Our target today is a C-type cytochrome from Flavobacteriales.

Here is its sequence: MACKDGKDTVKENPEEISTKATVSQEIEAAIDLPGHMVEGEKVYTQHCLLCHQSNGAGVPGLNPPLNGTEYVVGDKSRLLEIVLYGSNVGLLVNGSVYSNAMPAFEMLGDEDIANVTSYIRNSFGNAADPITADEVVAIRSKIKE

And here is our starting minibinder, 81 residues long: DEEERLKRQLIFRIQFAYNFLRNLQDFYFRRRRRRRRRRRRTDEEEERLRQEEEQLEEILKTAKVKLIELIRELIRFIRRQ

Predicted structure:
């Protein structure tokens, strides 16, 4: 070897190592996606199903459906704020008004909130990015002010 | 400590289910009263309202069963103590 390529250190390049670690995190998150759905369904069954029903259709006039609404598949922050802190008045969903206010679920842990919101965003015919526990933490920190 | 956490969570779920059931019953009877009071509707409108009422009745039945199940579960927790 003309030089000591102990720099076969391609492996020890700090920038490559940093990039490699980031890719590993993305791969691990993708592998754990079914876990979020399983845990999210448990949380949904315990806390959400009674009002929104097993099929996500809600209760006519009282609780809105969860399928295909902008509140569910749209902005993550808006969904998280509604789930964590509730709604004071009935929401207008797809042109209909629903009279029940959504109760706050801030007493649930960050992982539970992330898992149930991810479940909702990917159930009932929905397909949207999952929500992470870190994103839940960020919303709680924002509102705490 | 884990069992106490599960007990508190169960109590929360019972309180929520009870409040939901009360609100749903009130809504159902108000809706049913308004429907019976109005007399001139199309056949299509009447069938839609009837189907909605049946859906609410089924949701009511399910909610009552769930509340009873939760209460029985809490009683079992209390008896273990």
């Amino acid at each position: 070897m003309a030089c000591k390529d102990g720099k076969d250190t391609v492996k020890e390049n700090p920038e490559e190592i940093s990039t490699k670690a980031t890719v590993s995190q993305e791969i691990e998150a993708a592998i754990d996606l079914p876990g979020h759905m399983v845990e999210g369904e448990k949380v949904y069954t315990q806390h959400c199903l009674l009002c929104h029903q097993s099929n996500g259709a809600g209760v006519p006039g009282l609780n809105p459906p969860l399928n295909g609404t902008e509140y569910v598949v749209g902005d993550k922050s808006r969904l998280l704020e509604i789930v964590l802190y509730g709604s004071n008045v009935g929401l207008l969903v797809n042109g209909s008004v629903y009279s029940n206010a959504m109760p706050a679920f801030e007493m649930l842990g960050d992982e539970d909130i992330a898992n149930v919101t991810s479940y909702i965003r990917n159930s009932f015919g929905n397909a949207a990015d999952p929500i992470t526990a870190d994103e839940v933490v960020a919303i709680r920190s924002k509102i705490k002010e | 400590d884990e069992e106490e956490r599960l007990k508190r969570q169960l109590i929360f779920r019972i309180q929520f289910a009870y409040n939901f059931l009360r609100n749903l019953q009130d809504f159902y009877f108000r809706r049913r009263r308004r429907r019976r009071r109005r007399r001139r509707r199309t056949d299509e409108e009447e069938e839609r309202l009837r189907q909605e009422e049946e859906q609410l009745e089924e949701i009511l039945k399910t909610a009552k069963v769930k509340l009873i199940e939760l209460i029985r579960e809490l009683i079992r927790f209390i008896r273990r103590q």

The site on the target combines a helical stretch, with Gln46, His47, Leu50 and Cys51, and loops carrying Gln53, Val59, Pro60, Leu62, Asn100, Pro103, Phe105 and Met107. Every structure and binding outcome here is a computer prediction, not a measurement. Each variant makes its swaps in the running best, initially the starting binder.

## Variant 1

If you make Phe12Asn, Ala17Ile, Phe20Met and Asn23Thr, predicted binding goes down. Beforehand, binder Phe12 rests on target Phe105 and Met107, Phe20 covers target Leu50, Cys51 and Val59, and Asn23 hydrogen-bonds to target Asn100. Losing both rings plausibly costs hydrophobic burial, but the variant cannot be placed reliably. We keep the starting binder.

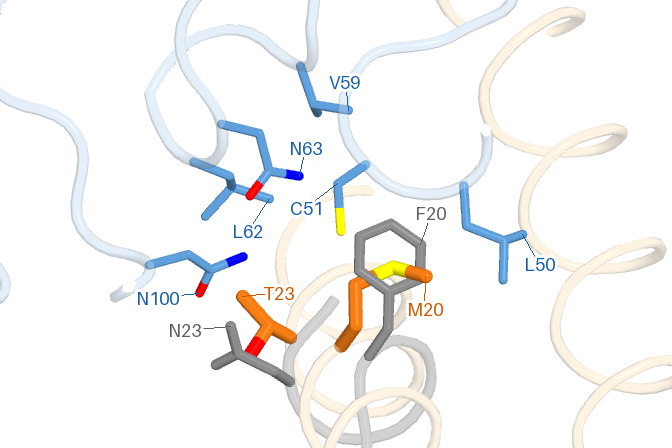
Phe20Met and Asn23Thr near target Leu50, Val59 and Asn100, with old side chains gray, new ones orange and target residues blue. Only one of the repeated predictions is pictured each time, with dashes for its possible hydrogen bonds; a bond that most other predictions lack is treated as absent in the text.

## Variant 2

As for Glu52Arg with Thr62Leu, this binder is predicted to bind more loosely. Its original Glu52 lies against target Pro60, while Thr62 has no regular partner. The new arrangement is uncertain, leaving the loss unexplained, and we keep neither swap.

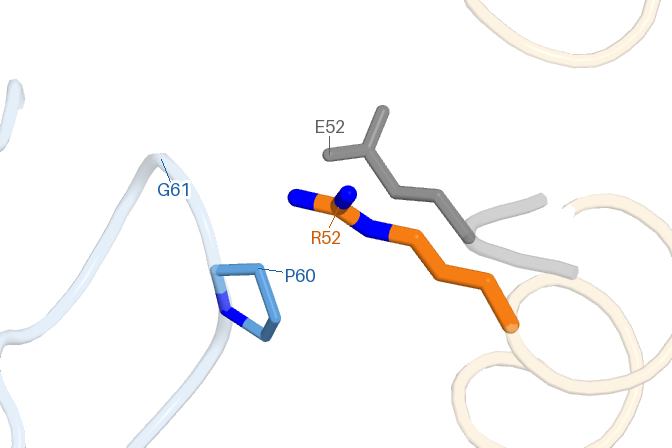
Glu52Arg beside target Pro60 and Gly61.

## Variant 3

The computed verdict on Arg13Trp, Phe27His, Glu52Lys and Leu56Asp: binding worsens. Binder Arg13 normally hydrogen-bonds to the backbone of target Gln46, which tryptophan may not manage. The other swaps alter residues near target Pro60. Without a dependable placement, this remains conjecture. The starting binder stays.

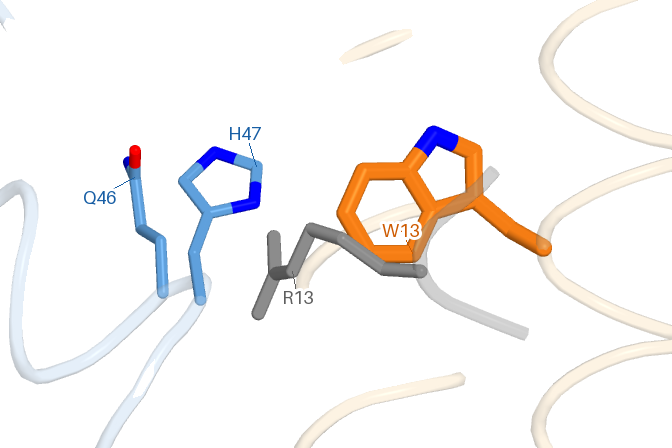
Arg13Trp near target Gln46 and His47, with the variant overlaid on the earlier pose.

## Variant 4

Make Gln9Leu, Phe16Ile, Phe27Glu and Arg37Glu, and predicted binding goes up sharply. Where binder Gln9 meets only target His47, leucine also reaches target Met107 and Leu108. Ile16 keeps target Pro103 and trades Cys51 for Phe105. Both aliphatic side chains plausibly suit this greasy patch, though neither is tested alone. Binder Glu27 retains only target Leu62, Glu37 has no partner, and packing on target Pro60 recedes. This becomes the running best.

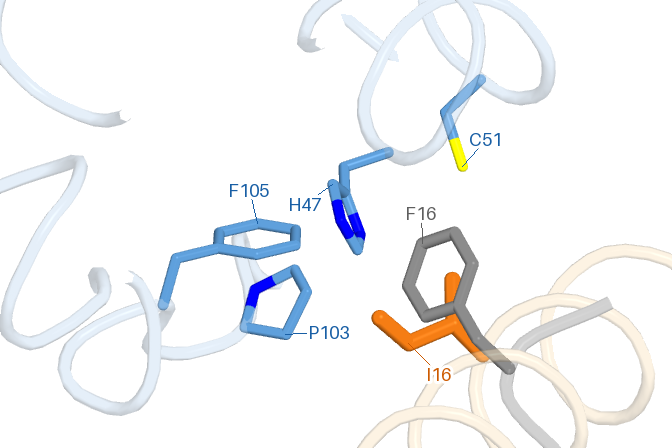
Phe16Ile among target His47, Cys51, Pro103 and Phe105.

## Variant 5

With Phe12Leu and Phe20Lys, the binder is expected to hold far more loosely. No trustworthy complex emerges, but leucine offers target Phe105 and Met107 less surface, and lysine would bring a charge to nonpolar target Leu50 and Val59. We discard both.

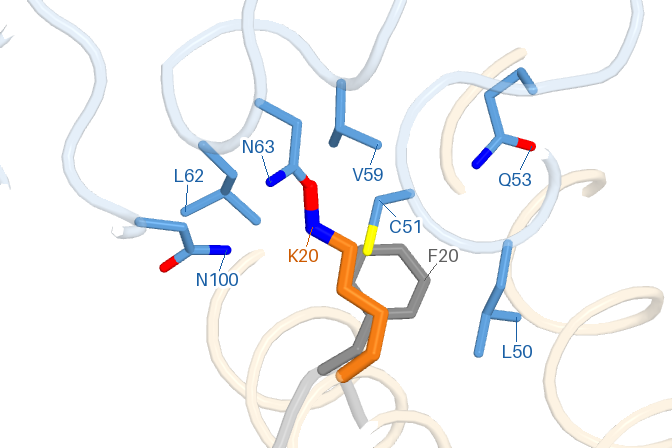
Phe20Lys near target Leu50, Cys51 and Val59.

## Variant 6

The verdict on Leu9Val, Arg13Asn, Leu24Met and Glu27Lys: modelled binding is much worse. Binder positions 9 and 13 both leave target His47. Val9 meets target Glu106, while Asn13 touches target Pro103 and bonds to the backbone of Ala104 instead of Gln46. The binder appears to slip, perhaps because these shorter side chains cannot anchor it. Nothing carries forward.

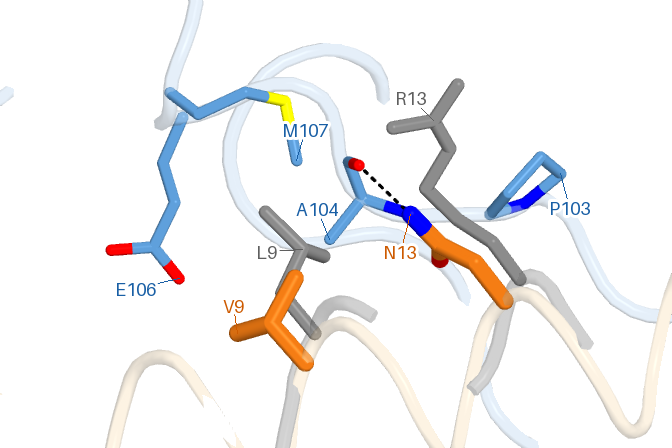
Leu9Val and Arg13Asn near target Pro103, Ala104 and Glu106, with the old binder overlaid on the new pose.

## Variant 7

If you make Phe12Met, Glu27Leu, Tyr28Arg and Glu53Ile, predicted binding stays put. Binder Met12 holds target Phe105 but loses Met107, Leu27 meets target Leu62 just as glutamate does, and positions 28 and 53 stay off the interface. Position 27 apparently needs no negative charge. The running best stands.

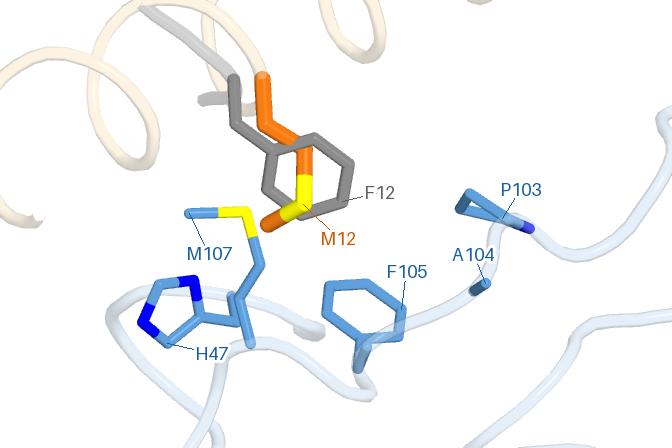
Phe12Met beside target Phe105 and Met107.

## Variant 8

As for Arg5Tyr with Phe12Met, this binder is predicted to bind more tightly. Its Tyr5 preserves arginine's hydrogen bond to the backbone of target Met107 and adds packing against that residue. Met12 touches both target Phe105 and Met107 here. A ring and a flexible neighbor may enclose the target methionine better, though we cannot divide the credit. This is our new running best.

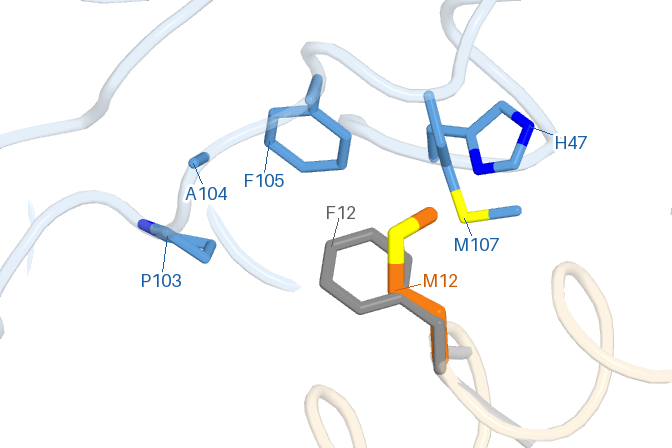
Phe12Met amid target His47, Phe105 and Met107.

## Variant 9

The computed verdict on Met12Leu and Leu24Trp: binding worsens greatly. Binder Leu12 still meets target Phe105 and Met107, and Trp24 leans on target Leu62, previously only grazed. Meanwhile binder Lys66 leaves target Leu50. Leucine's branching or tryptophan's bulk might disturb the fit, but the contacts hardly explain such a drop. We keep neither.

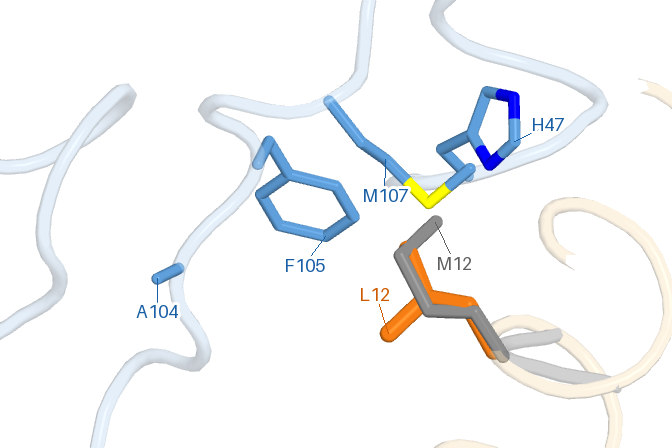
Met12Leu next to target Phe105 and Met107.

## Variant 10

Make Leu9Glu, Glu27Gln, Leu56Met and Ile59Tyr, and expected binding holds level. Binder Glu9 gives up target Met107 but hydrogen-bonds to target His47, possibly an even trade. Gln27 retains target Leu62, Tyr59 retains target Gln53 and Val59, and Met56 sits clear. The running best is unchanged.

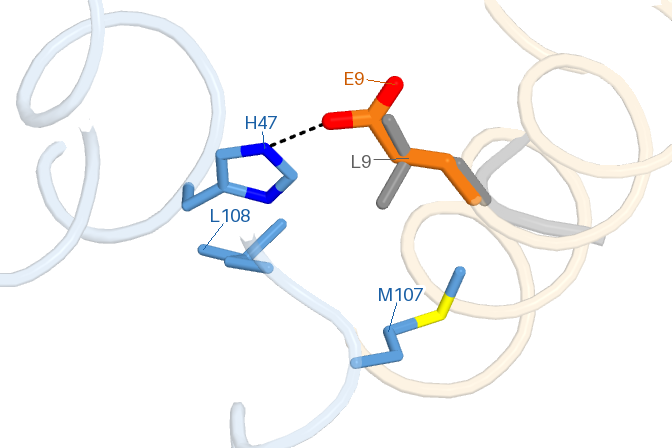
Leu9Glu near target His47, Met107 and Leu108.

## Variant 11

With Tyr5Arg, Met12Phe, Glu27Phe and Val65Gln, the modelled grip is looser. Binder Arg5 offers neither tyrosine's hydrogen bond nor its packing at target Met107. Phe12 keeps the same partners, and Phe27 touches target Gly61 and Leu62, so I suspect the missing tyrosine. However, binder Arg31 also loses a hydrogen bond to the backbone of target Pro60, and Ile59 leaves target Val59. We set this variant aside.

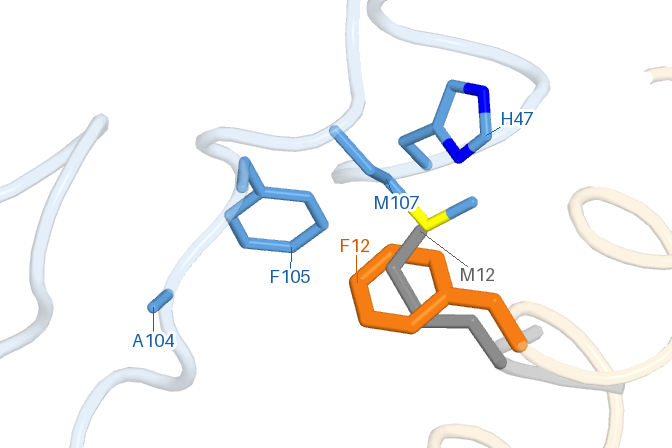
Met12Phe beside target Phe105 and Met107.

## Variant 12

The verdict on Arg8Met, Ile16Thr, Phe20Leu and Ile59Pro: predicted binding is far worse. Smaller, polar Thr16 abandons target Pro103 and Phe105, Leu20 misses target Val59, and Pro59 loses target Gln53 and may distort the binder's second helix. Binder Tyr5 and Leu9 lose packing too, suggesting widespread loosening. We keep none of it.

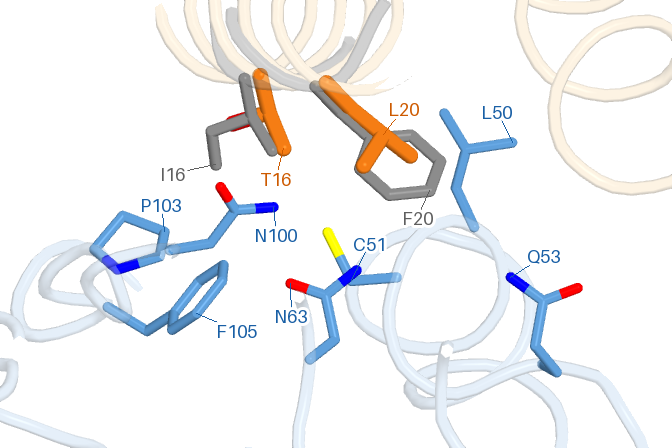
Phe20Leu and Ile16Thr near target Leu50, Cys51, Pro103 and Phe105.

## Variant 13

If you make Phe20Asn, Asn23Gln, Ile59Leu and Lys66Ala, computed binding goes down. Binder Gln23 still hydrogen-bonds to target Asn100, and Ala66 still meets target Leu50. But Asn20 loses target Val59, and Leu59 loses target Gln53. A small amide probably covers this hydrophobic surface less well than a ring. The running best stays.

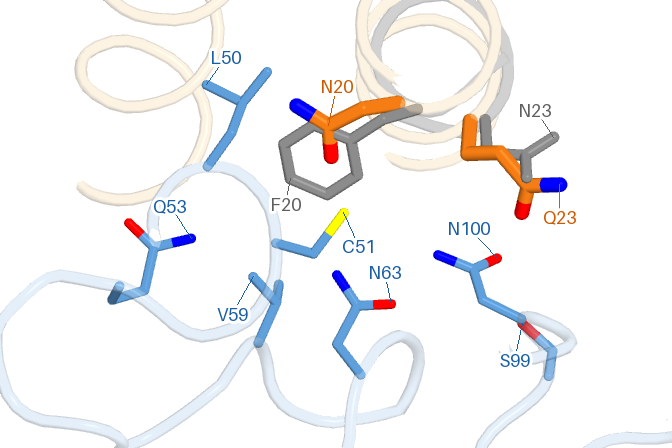
Phe20Asn and Asn23Gln near target Leu50, Val59 and Asn100.

## Variant 14

As for Tyr5His, Leu9His, Ile16Leu and Glu27Arg, this binder is predicted to bind much more loosely. Both histidines lose target Met107, and Leu16 loses target Phe105. Binder His9 hydrogen-bonds to target His47, and Arg27 replaces binder Arg31 in bonding to target Pro60. Those polar contacts apparently cannot repay the lost hydrophobic packing, and we drop the variant.

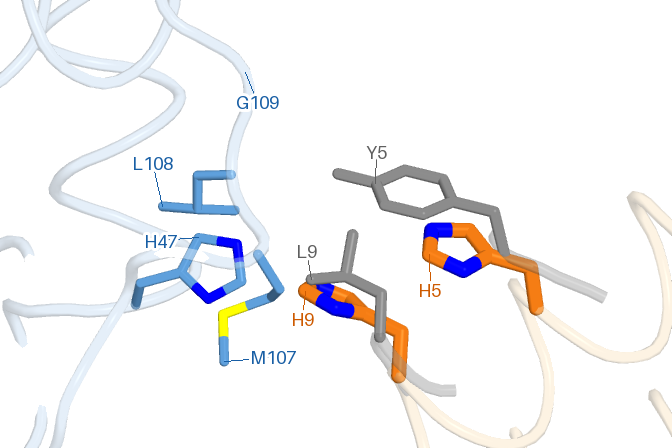
Leu9His and Tyr5His near target His47 and Met107.

## Variant 15

The modelled verdict on Glu3Arg and Glu52Arg: binding is steady. Neither glutamate engages the target in the running best. Binder Arg3 stays free, while Arg52 settles against target Pro60 as binder Arg31 loses its hydrogen bond there. These changes may cancel, and we adopt neither swap.

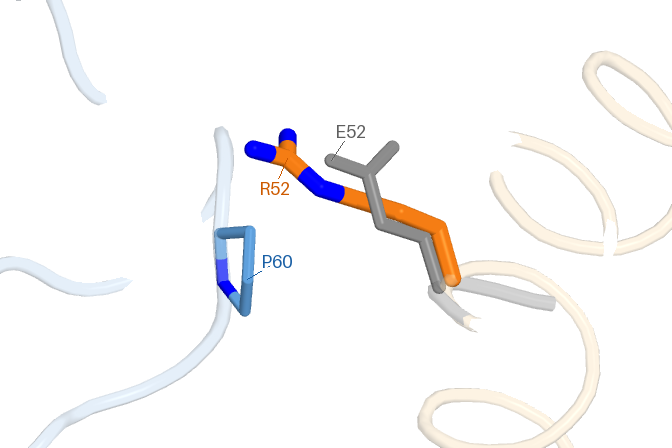
Glu52Arg next to target Pro60.

## Variant 16

Make Gln25Ile and Thr62Leu, and predicted binding stays about where it is. Neither binder position has a lasting target contact before or after, so the added hydrophobic surface presumably finds nothing on the target to cover. The running best remains.

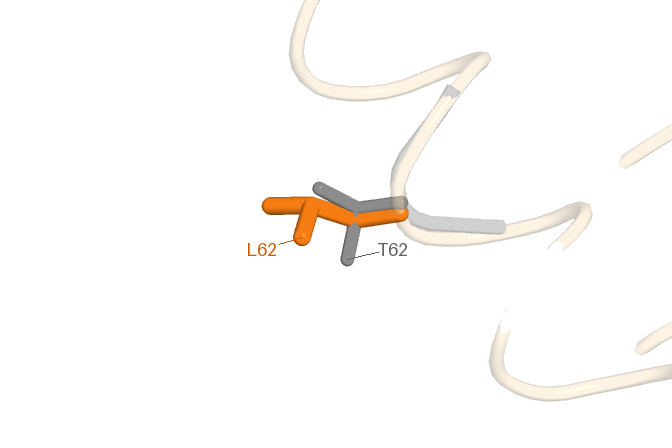
Thr62Leu, with no target residue close enough to draw.

## Variant 17

With Met12Leu, Arg13Leu, Phe20Ser and Leu24Ile, expected binding is far weaker. We cannot tell where this binder sits. Still, a leucine side chain cannot reproduce Arg13's hydrogen bond to target Gln46, and serine would probably leave target Leu50 and Val59 uncovered. These swaps go no further.

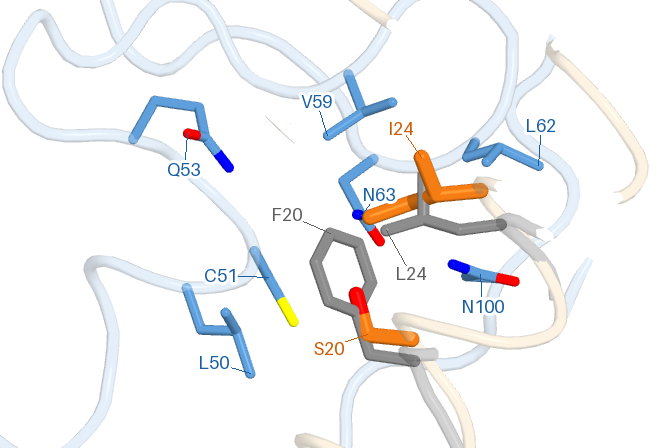
Phe20Ser and Leu24Ile near target Leu50, Val59 and Leu62.

## Variant 18

The computed verdict on Tyr5His, Arg8Tyr, Met12Leu and Ala17Phe: binding worsens sharply. Binder His5 and Tyr8 only brush target Met107, Leu12 loses target Phe105, and Leu9 leaves target His47. Binder Phe17 and Ala63 now meet target Leu50 while Lys66 withdraws, so the added ring may tilt the helices. We reject the variant.

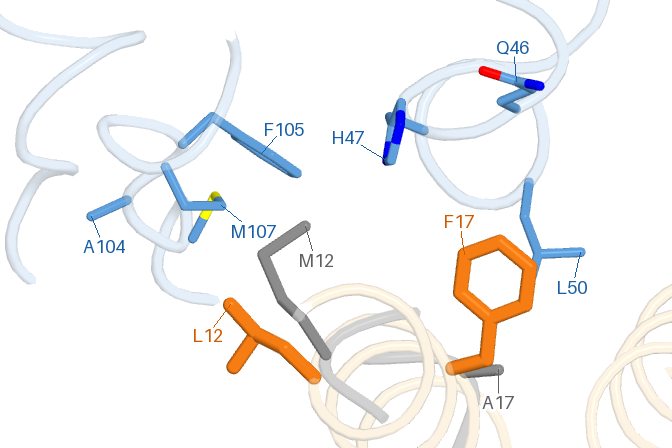
Met12Leu and Ala17Phe near target Leu50, Phe105 and Met107.

## What this target wants

The overall best is variant 8, predicted to bind far better than the start, with a confidently modelled interface. It carries Arg5Tyr, Gln9Leu, Phe12Met, Phe16Ile, Phe27Glu and Arg37Glu.

Here is its sequence: DEEEYLKRLLIMRIQIAYNFLRNLQDEYFRRRRRRRERRRRTDEEEERLRQEEEQLEEILKTAKVKLIELIRELIRFIRRQ

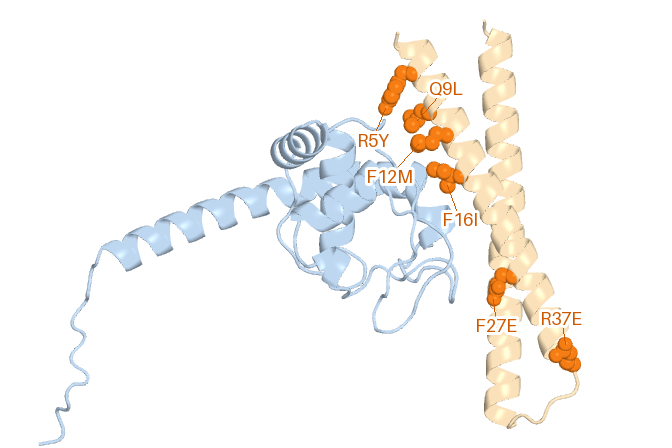
The final complex, with the target pale blue, the binder pale orange and side chains changed from the start as orange spheres.

Because swaps always come in groups, our lessons are inferences. The predictions favor a first helix with a hydrophobic face around target Pro103, Phe105 and Met107: tyrosine at binder position 5, leucine at 9, methionine at 12 and isoleucine at 16. Glutamate at 9 and phenylalanine at 12 also seem workable. Further along, they favor binder Phe20 over target Leu50, Cys51 and Val59, with Arg13 hydrogen-bonding to target Gln46 and Asn23 to target Asn100. On the second helix, isoleucine or tyrosine at 59 covers target Gln53 and Val59.

Binder position 27 is more forgiving, accepting glutamate, glutamine or leucine, and extra hydrophobicity away from the interface brings no predicted gain. The predictions argue against leucine at 12, histidine at 5, and replacing Arg13 or Phe20, since every variant doing any of these fares worse.